The target was a type II toxin-antitoxin system RelE/ParE family toxin from Bacteria candidate phyla.

Target sequence: MHFTFSESASRDVKKLPKNIQKRLRTKLRHCQSAAEPLSFGKRLSKHQVATHRFRVGAYRLLVKQTGQELRILRVRHRKDVYKT

Starting nanobody (VHH), numbered sequentially along the chain: EVQLVESGGGLVEAGGSLRLSCVASGLTSSLKVEAWFRQVPGQEREFVSHIYMGFGLPYYADSVKGRFTISRDNAKNAMYLQMNELKPDDTAVYYCAARLGESISLASAKSYEFWGQGTQVTVSS

All structures, and all gains or losses in binding, were computed rather than measured.

## Candidate 1: G54→A

Each candidate was built on and compared with the reference, the best design so far. The first added a methyl group at binder G54 in CDR2, whose contacts were unknown because the starting nanobody could not be placed reliably on the target. G54→A was expected to weaken binding and was dropped. The variant could not be placed either, so no contact explained the result.

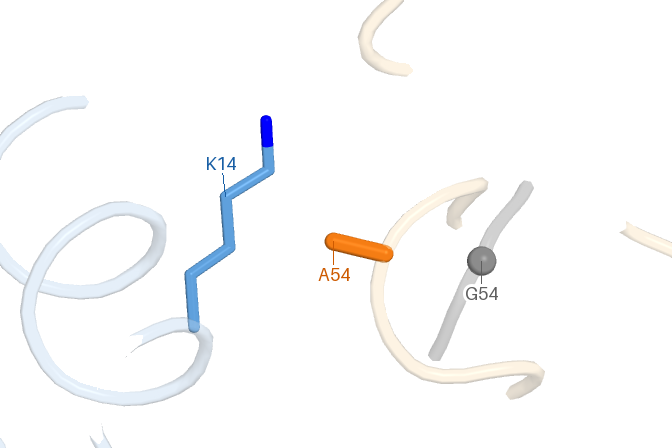
G54→A near target K14, with the old side chain in gray, the new one in orange and target residues in blue. These views use one predicted model apiece and draw its polar contacts as dashes; the discussion ignores those that don't recur across predictions.

## Candidate 2: S105→G/A107→L

Binder S105 and A107, both in CDR3, also had no established contacts. In the S105→G/A107→L variant, the predicted interaction was strengthened, and this became the reference. The complex now had a credible arrangement, with L107 against target H2 and G105 grazing target E69. Leucine may have supplied nonpolar surface and glycine backbone freedom, but their effects were not separated.

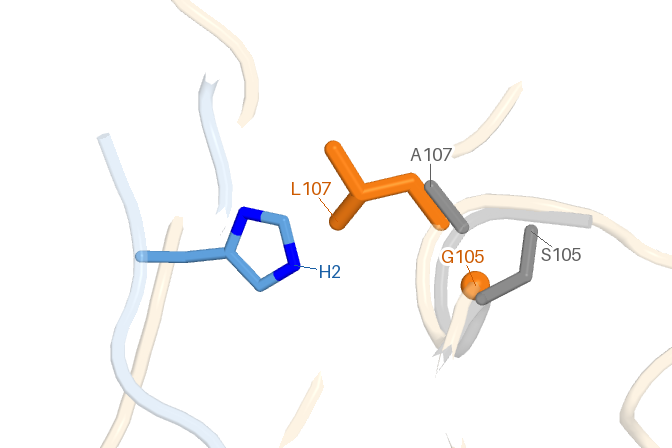
S105→G/A107→L, shown with target H2.

## Candidate 3: L57→W/I104→L

Binder L57 in CDR2 lay against target F5, L28 and R29, and I104 in CDR3 against target R71. L57→W/I104→L made for a much worse predicted binder and was discarded. No dependable binding mode remained. The large indole may not have fitted between the target's strand and helix, although the mutation at 104 could have contributed.

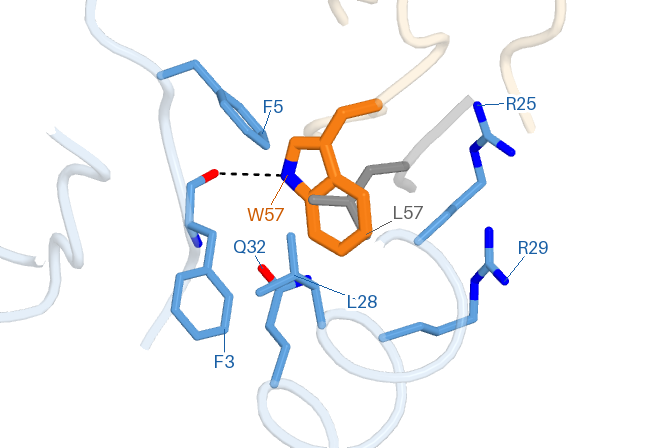
L57→W among target F3, F5, R25, L28, R29 and Q32.

## Candidate 4: F55→Y/G56→I

In CDR2, binder F55 contacted target F5, V13, Q21, L24, R25 and L28, and its backbone hydrogen-bonded to R25, which the neighboring G56 brushed. There was reason to expect that F55→Y/G56→I made binding much weaker, and the reference stood. The model no longer settled on a complex. A hydroxyl in a largely nonpolar pocket and a branched side chain replacing a loop glycine were both plausible causes.

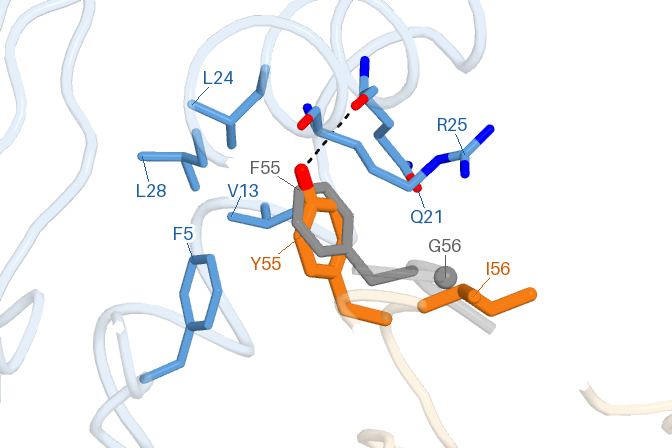
F55→Y/G56→I with target F5, V13, Q21, L24, R25 and L28.

## Candidate 5: L57→F

This mutation put an aromatic ring in place of binder L57, which touched target F5, L28 and R29. Predicted binding with L57→F worsened, and leucine stayed. The ring additionally reached target F3, R25 and Q32, but binder P58 lost its backbone hydrogen bond to Q32, Y59 left target M1 and I104 left target R71. Binder K32 also approached the like-charged target K14. The ring appeared to gain its contacts by displacing the rest of the interface.

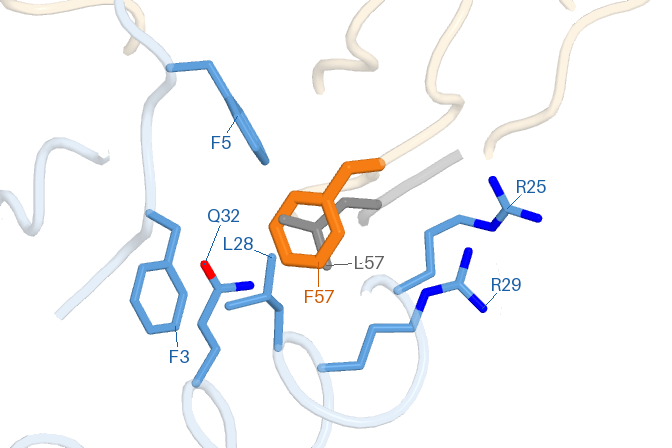
L57→F beside target F3, F5, R25, L28, R29 and Q32.

## Candidate 6: S103→Q/I104→Y

In CDR3, binder S103 only skimmed target T4, E69 and R71, while I104 rested on R71. For predicted binding, S103→Q/I104→Y was about neutral, and the reference was retained. Q103 remained peripheral and Y104 still met R71. Binder L57 gained contact with target Q32, and Y59 hydrogen-bonded to the backbone of target M1, with no net benefit. This edge of the interface seemed to tolerate larger side chains.

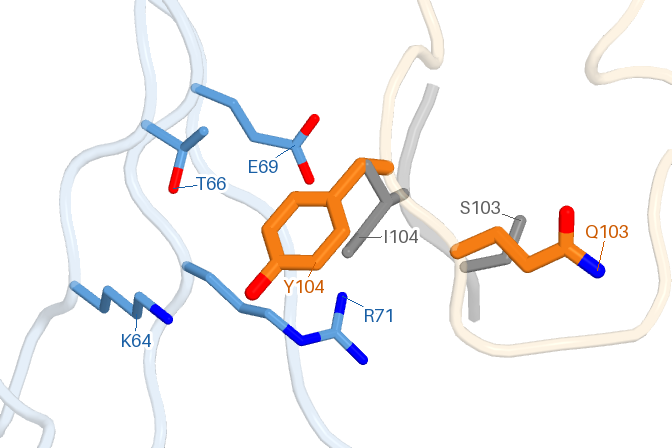
S103→Q/I104→Y near target K64, T66, E69 and R71.

## Candidate 7: F55→I/I104→T

Binder F55 occupied the pocket formed by target F5, V13, Q21, L24, R25 and L28, and I104 touched target R71. F55→I/I104→T was expected to improve binding greatly and became the reference. I55 kept F5, V13 and the backbone hydrogen bond to R25, while T104 met both E69 and R71. Binder L57 gained target Q32, and E102 gained target S10. A compact residue may have let CDR2 seat better, and threonine may have suited the charged pair, but neither mutation was tested alone.

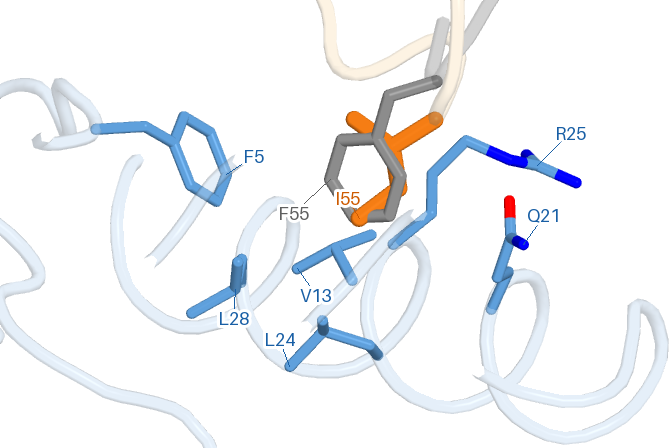
F55→I in the pocket of target F5, V13, Q21, L24, R25 and L28.

## Candidate 8: I55→V/Y59→F

Binder I55 contacted target F5 and V13, and Y59 in CDR2 lay against target M1, H2 and Q32. In the I55→V/Y59→F variant, the modelled interaction was greatly weakened, so neither mutation was kept. Both new residues retained their predecessors' partners. However, binder Y52 moved its hydrogen bond from the backbone of target F3 to that of F5, and E102 lost its F5 contact and its hydrogen bond to target S10. Removing a methyl and a hydroxyl apparently shifted the interface, and a new salt bridge from binder K32 to target E7 did not compensate.

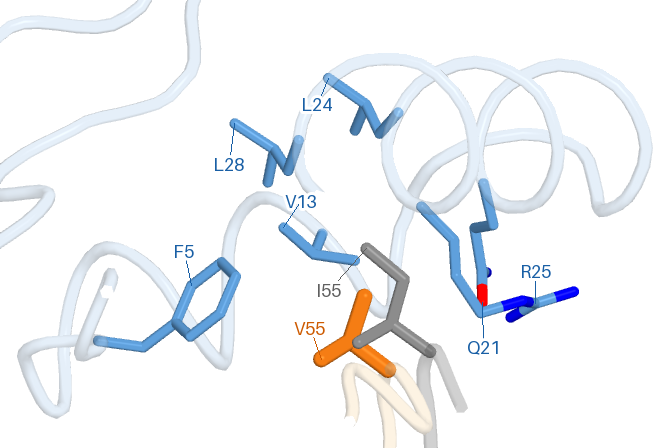
I55→V with target F5, V13, Q21, L24, R25 and L28.

## Candidate 9: I55→L/L107→G

Binder I55 sat against target F5 and V13, and L107 against target H2. I55→L/L107→G made for a far worse predicted binder and was rejected. L55 also reached target Q21 and L24, but G107 made no lasting contact. Binder Y52 lost its hydrogen bond to target F3, Y59 left Q32, and E102 drew away from S10 and toward the like-charged E7. Losing the leucine on H2 was a plausible cause, though the altered branching at 55 may also have mattered.

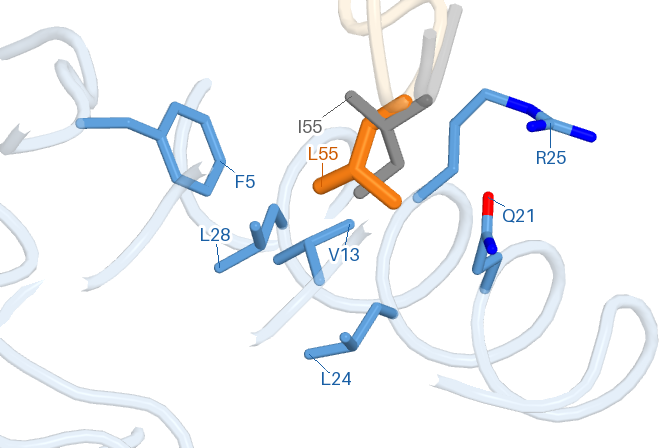
I55→L among target F5, V13, Q21, L24, R25 and L28.

## Candidate 10: Y59→I/G101→T

Binder Y59 covered target M1, H2 and Q32, while G101 in CDR3 made slight contact with target E7. There was reason to expect much weaker binding from Y59→I/G101→T, which was set aside. The nanobody could no longer be positioned with confidence. Isoleucine may have lacked the reach of the flat ring, or threonine may have crowded the loop near E7.

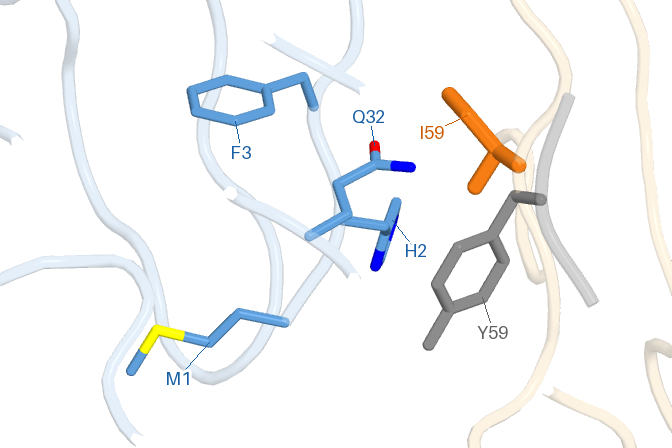
Y59→I near target M1, H2, F3 and Q32.

## Candidate 11: P58→V

Binder P58 in CDR2 touched target R29 and hydrogen-bonded through its backbone to target Q32. Predicted binding with P58→V improved, and the variant became the reference. Valine made the same contacts, so these did not explain the gain. Removing the proline ring may have let the backbone relax while preserving a small nonpolar group against R29.

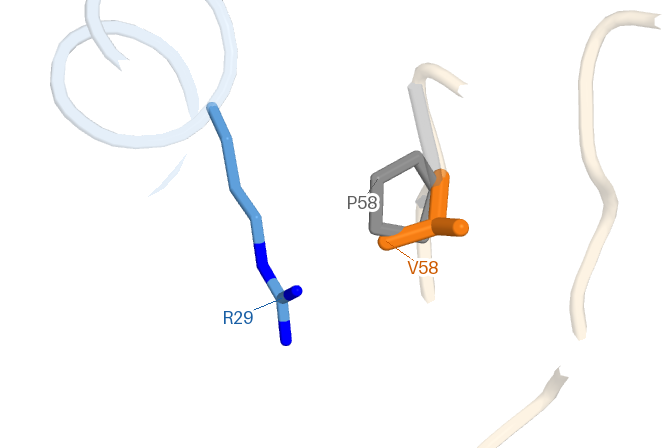
P58→V next to target R29.

## Candidate 12: G54→A/K110→S

Binder G54 grazed target Q21, and K110 in CDR3 had no persistent target contact. For predicted binding, G54→A/K110→S was detrimental and was not adopted. A54 brushed target S10 and Q21, and S110 remained uninvolved. Binder Y52 lost its hydrogen bond to target F3, and binder K32 neared target K14. Since G54→A had also been unfavorable alone, the methyl group was the likelier cause, perhaps by altering the CDR2 turn.

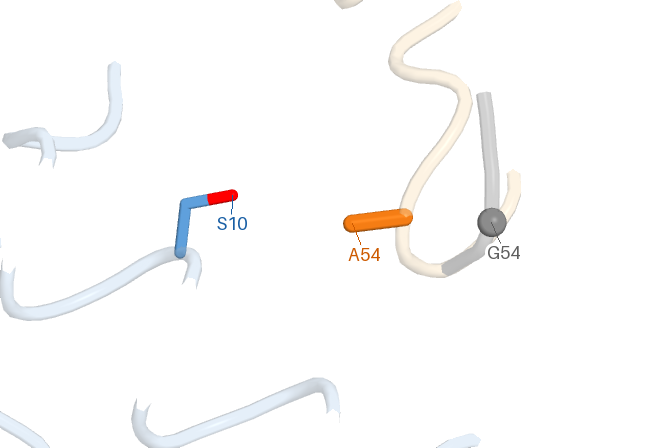
G54→A beside target S10.

## Candidate 13: L57→F/E102→Y

Binder L57 contacted target F5, L28, R29 and Q32. E102 in CDR3 lay along target F5, S6, E7 and S10, hydrogen-bonding to S10 and, through its backbone, to E7. L57→F/E102→Y was expected to weaken binding sharply, and the reference was unchanged. F57 gained R25 but lost R29 and Q32, and Y102 made neither hydrogen bond. Binder I55 lost its packing against target L24 and R25, and Y52 switched its hydrogen bond from target F3 to F5. The added bulk probably disturbed both loops.

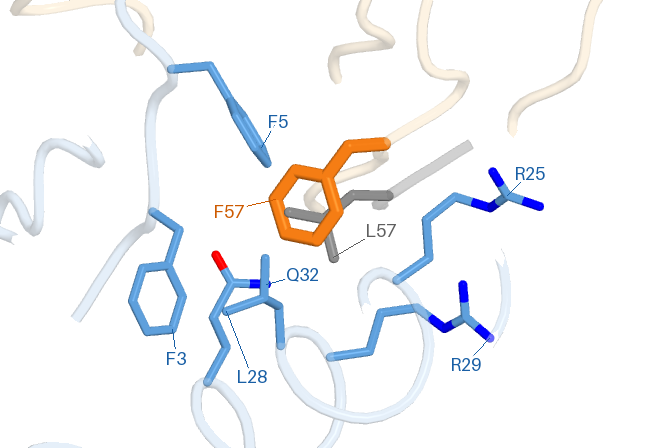
L57→F with target F3, F5, R25, L28, R29 and Q32.

## Candidate 14: E102→Y

This candidate replaced only binder E102, which spanned target F5, S6, E7 and S10. In the E102→Y variant, the computed interaction was weakened, and glutamate was retained. Tyrosine still hydrogen-bonded to S10 but lost the S6 contact and the backbone hydrogen bond to E7. The rigid ring probably kept the loop from lying as closely along the target as the flexible glutamate allowed.

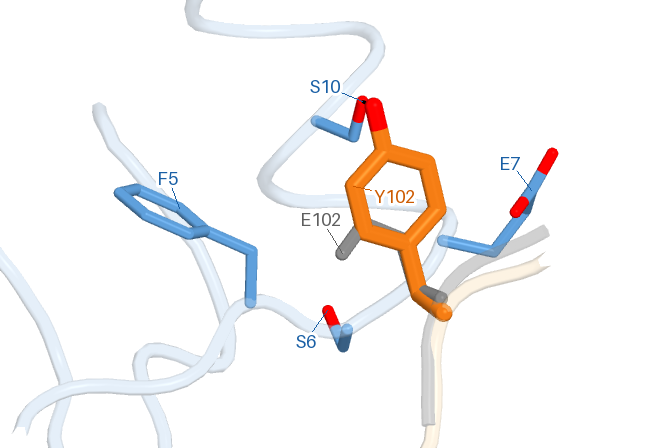
E102→Y against target F5, S6, E7 and S10.

## Candidate 15: G54→A/L57→F

Binder G54 lightly touched target Q21, and L57 met target F5, L28, R29 and Q32. G54→A/L57→F made for a much worse predicted binder and was not carried forward. A54 skimmed target K14 instead, and F57 added F3 and R25. Again, binder I55 lost its packing against L24 and R25, and Y52 exchanged its hydrogen bond to F3 for one to F5. The pattern matched candidate 13, pointing to the phenylalanine they shared.

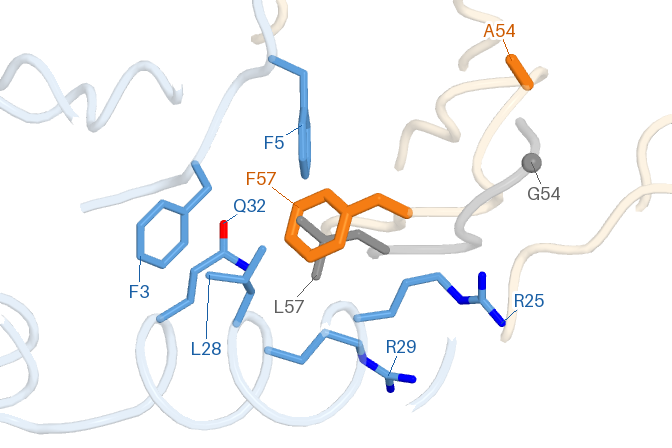
G54→A/L57→F near target F3, F5, R25, L28, R29 and Q32.

## Candidate 16: I55→W/Y59→S

In this reference, binder I55 contacted target F5, V13, L24 and R25, and Y59 covered target M1, H2 and Q32. There was reason to expect that I55→W/Y59→S made binding far weaker, and it was discarded. No reliable complex emerged. Tryptophan may have overfilled the pocket while serine removed most of the surface facing the target's N-terminus, but their shares could not be separated.

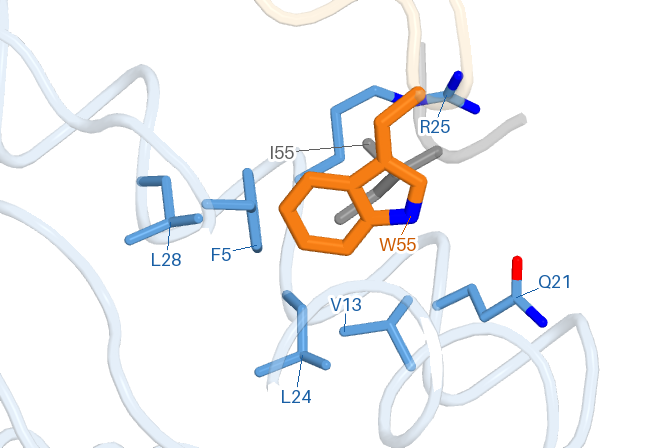
I55→W among target F5, V13, Q21, L24, R25 and L28.

## Candidate 17: L57→F

Binder L57, in contact with target F5, L28, R29 and Q32, was again mutated alone, now with I55, V58 and T104 present. Predicted binding with L57→F worsened greatly, and leucine was kept. F57 gained F3 and R25 but lost R29. Binder I55 shifted from L24 and R25 toward target K14, and the Y52 hydrogen bond moved from F3 to F5. The ring alone thus reproduced the rearrangement in candidates 13 and 15, probably by crowding the space beside I55.

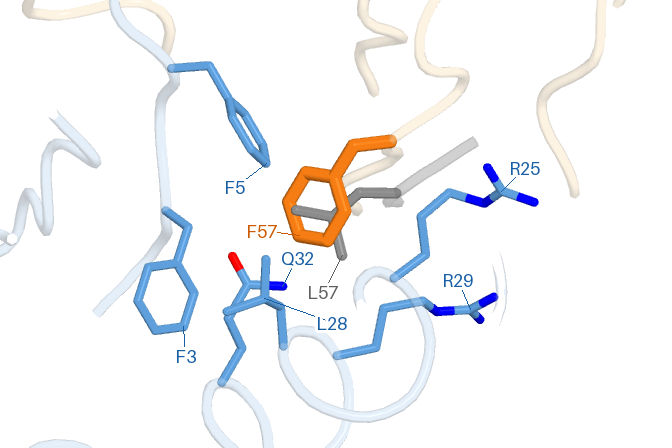
L57→F alongside target F3, F5, R25, L28, R29 and Q32.

## Candidate 18: G54→A/E102→Y

Binder G54 brushed target Q21, and E102 hydrogen-bonded to target E7 and S10. For predicted binding, G54→A/E102→Y was strongly detrimental and was rejected. Y102 kept glutamate's packing partners and the S10 bond but lost the backbone bond to E7. As in candidate 12, A54 grazed S10 and Q21, binder Y52 lost its bond to target F3, and binder K32 approached target K14. The decline exceeded that of E102→Y alone, suggesting that alanine carried its own cost.

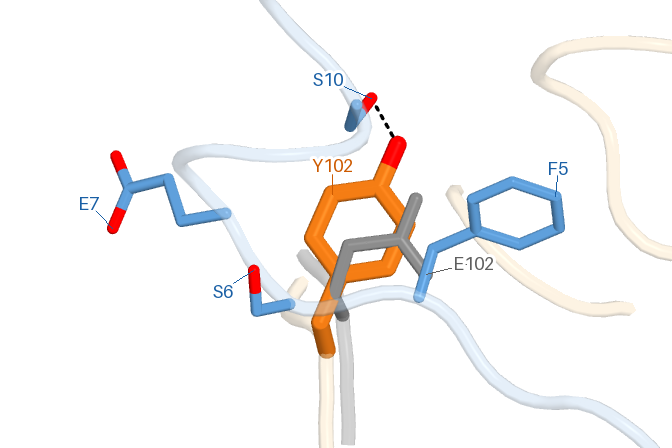
E102→Y with target F5, S6, E7 and S10.

## Best design

Candidate 11 was the best overall. It carried F55→I/P58→V/I104→T/S105→G/A107→L, had a confidently modelled interface and was predicted to bind far better than the starting nanobody.

Final sequence: EVQLVESGGGLVEAGGSLRLSCVASGLTSSLKVEAWFRQVPGQEREFVSHIYMGIGLVYYADSVKGRFTISRDNAKNAMYLQMNELKPDDTAVYYCAARLGESTGLLSAKSYEFWGQGTQVTVSS

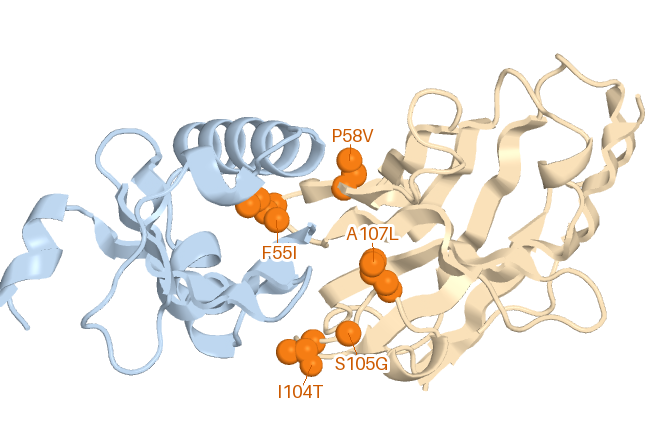
The final complex, with the target in pale blue, the binder in pale orange and side chains that differ from the start as orange spheres.

## What the predictions favored

The target's N-terminal strand and the helix beside it were engaged by CDR2. The predictions favored medium-sized aliphatic residues there: I55 against target F5, V13, L24 and R25, L57 against F5, L28, R29 and Q32, and V58 against R29. Binder Y59 covered target M1, H2 and Q32, and Y52 hydrogen-bonded to the backbone of F3. Every candidate that lost this bond was predicted to bind worse.

In CDR3, the predictions favored E102, with its hydrogen bonds to target E7 and S10. The small, polar T104 lay against E69 and R71, the G105 backbone bonded to E69, and leucines at 106 and 107 covered T4 and H2. Support for the residues chosen at 55, 59, 104, 105 and 107 came only from paired mutations.

The mutations most clearly disfavored were an aromatic ring at binder position 57, tyrosine at 102 and alanine in place of G54. Overall, the predictions favored side chains that fitted without displacing their neighbors or breaking backbone hydrogen bonds, even where a larger residue touched more of the target.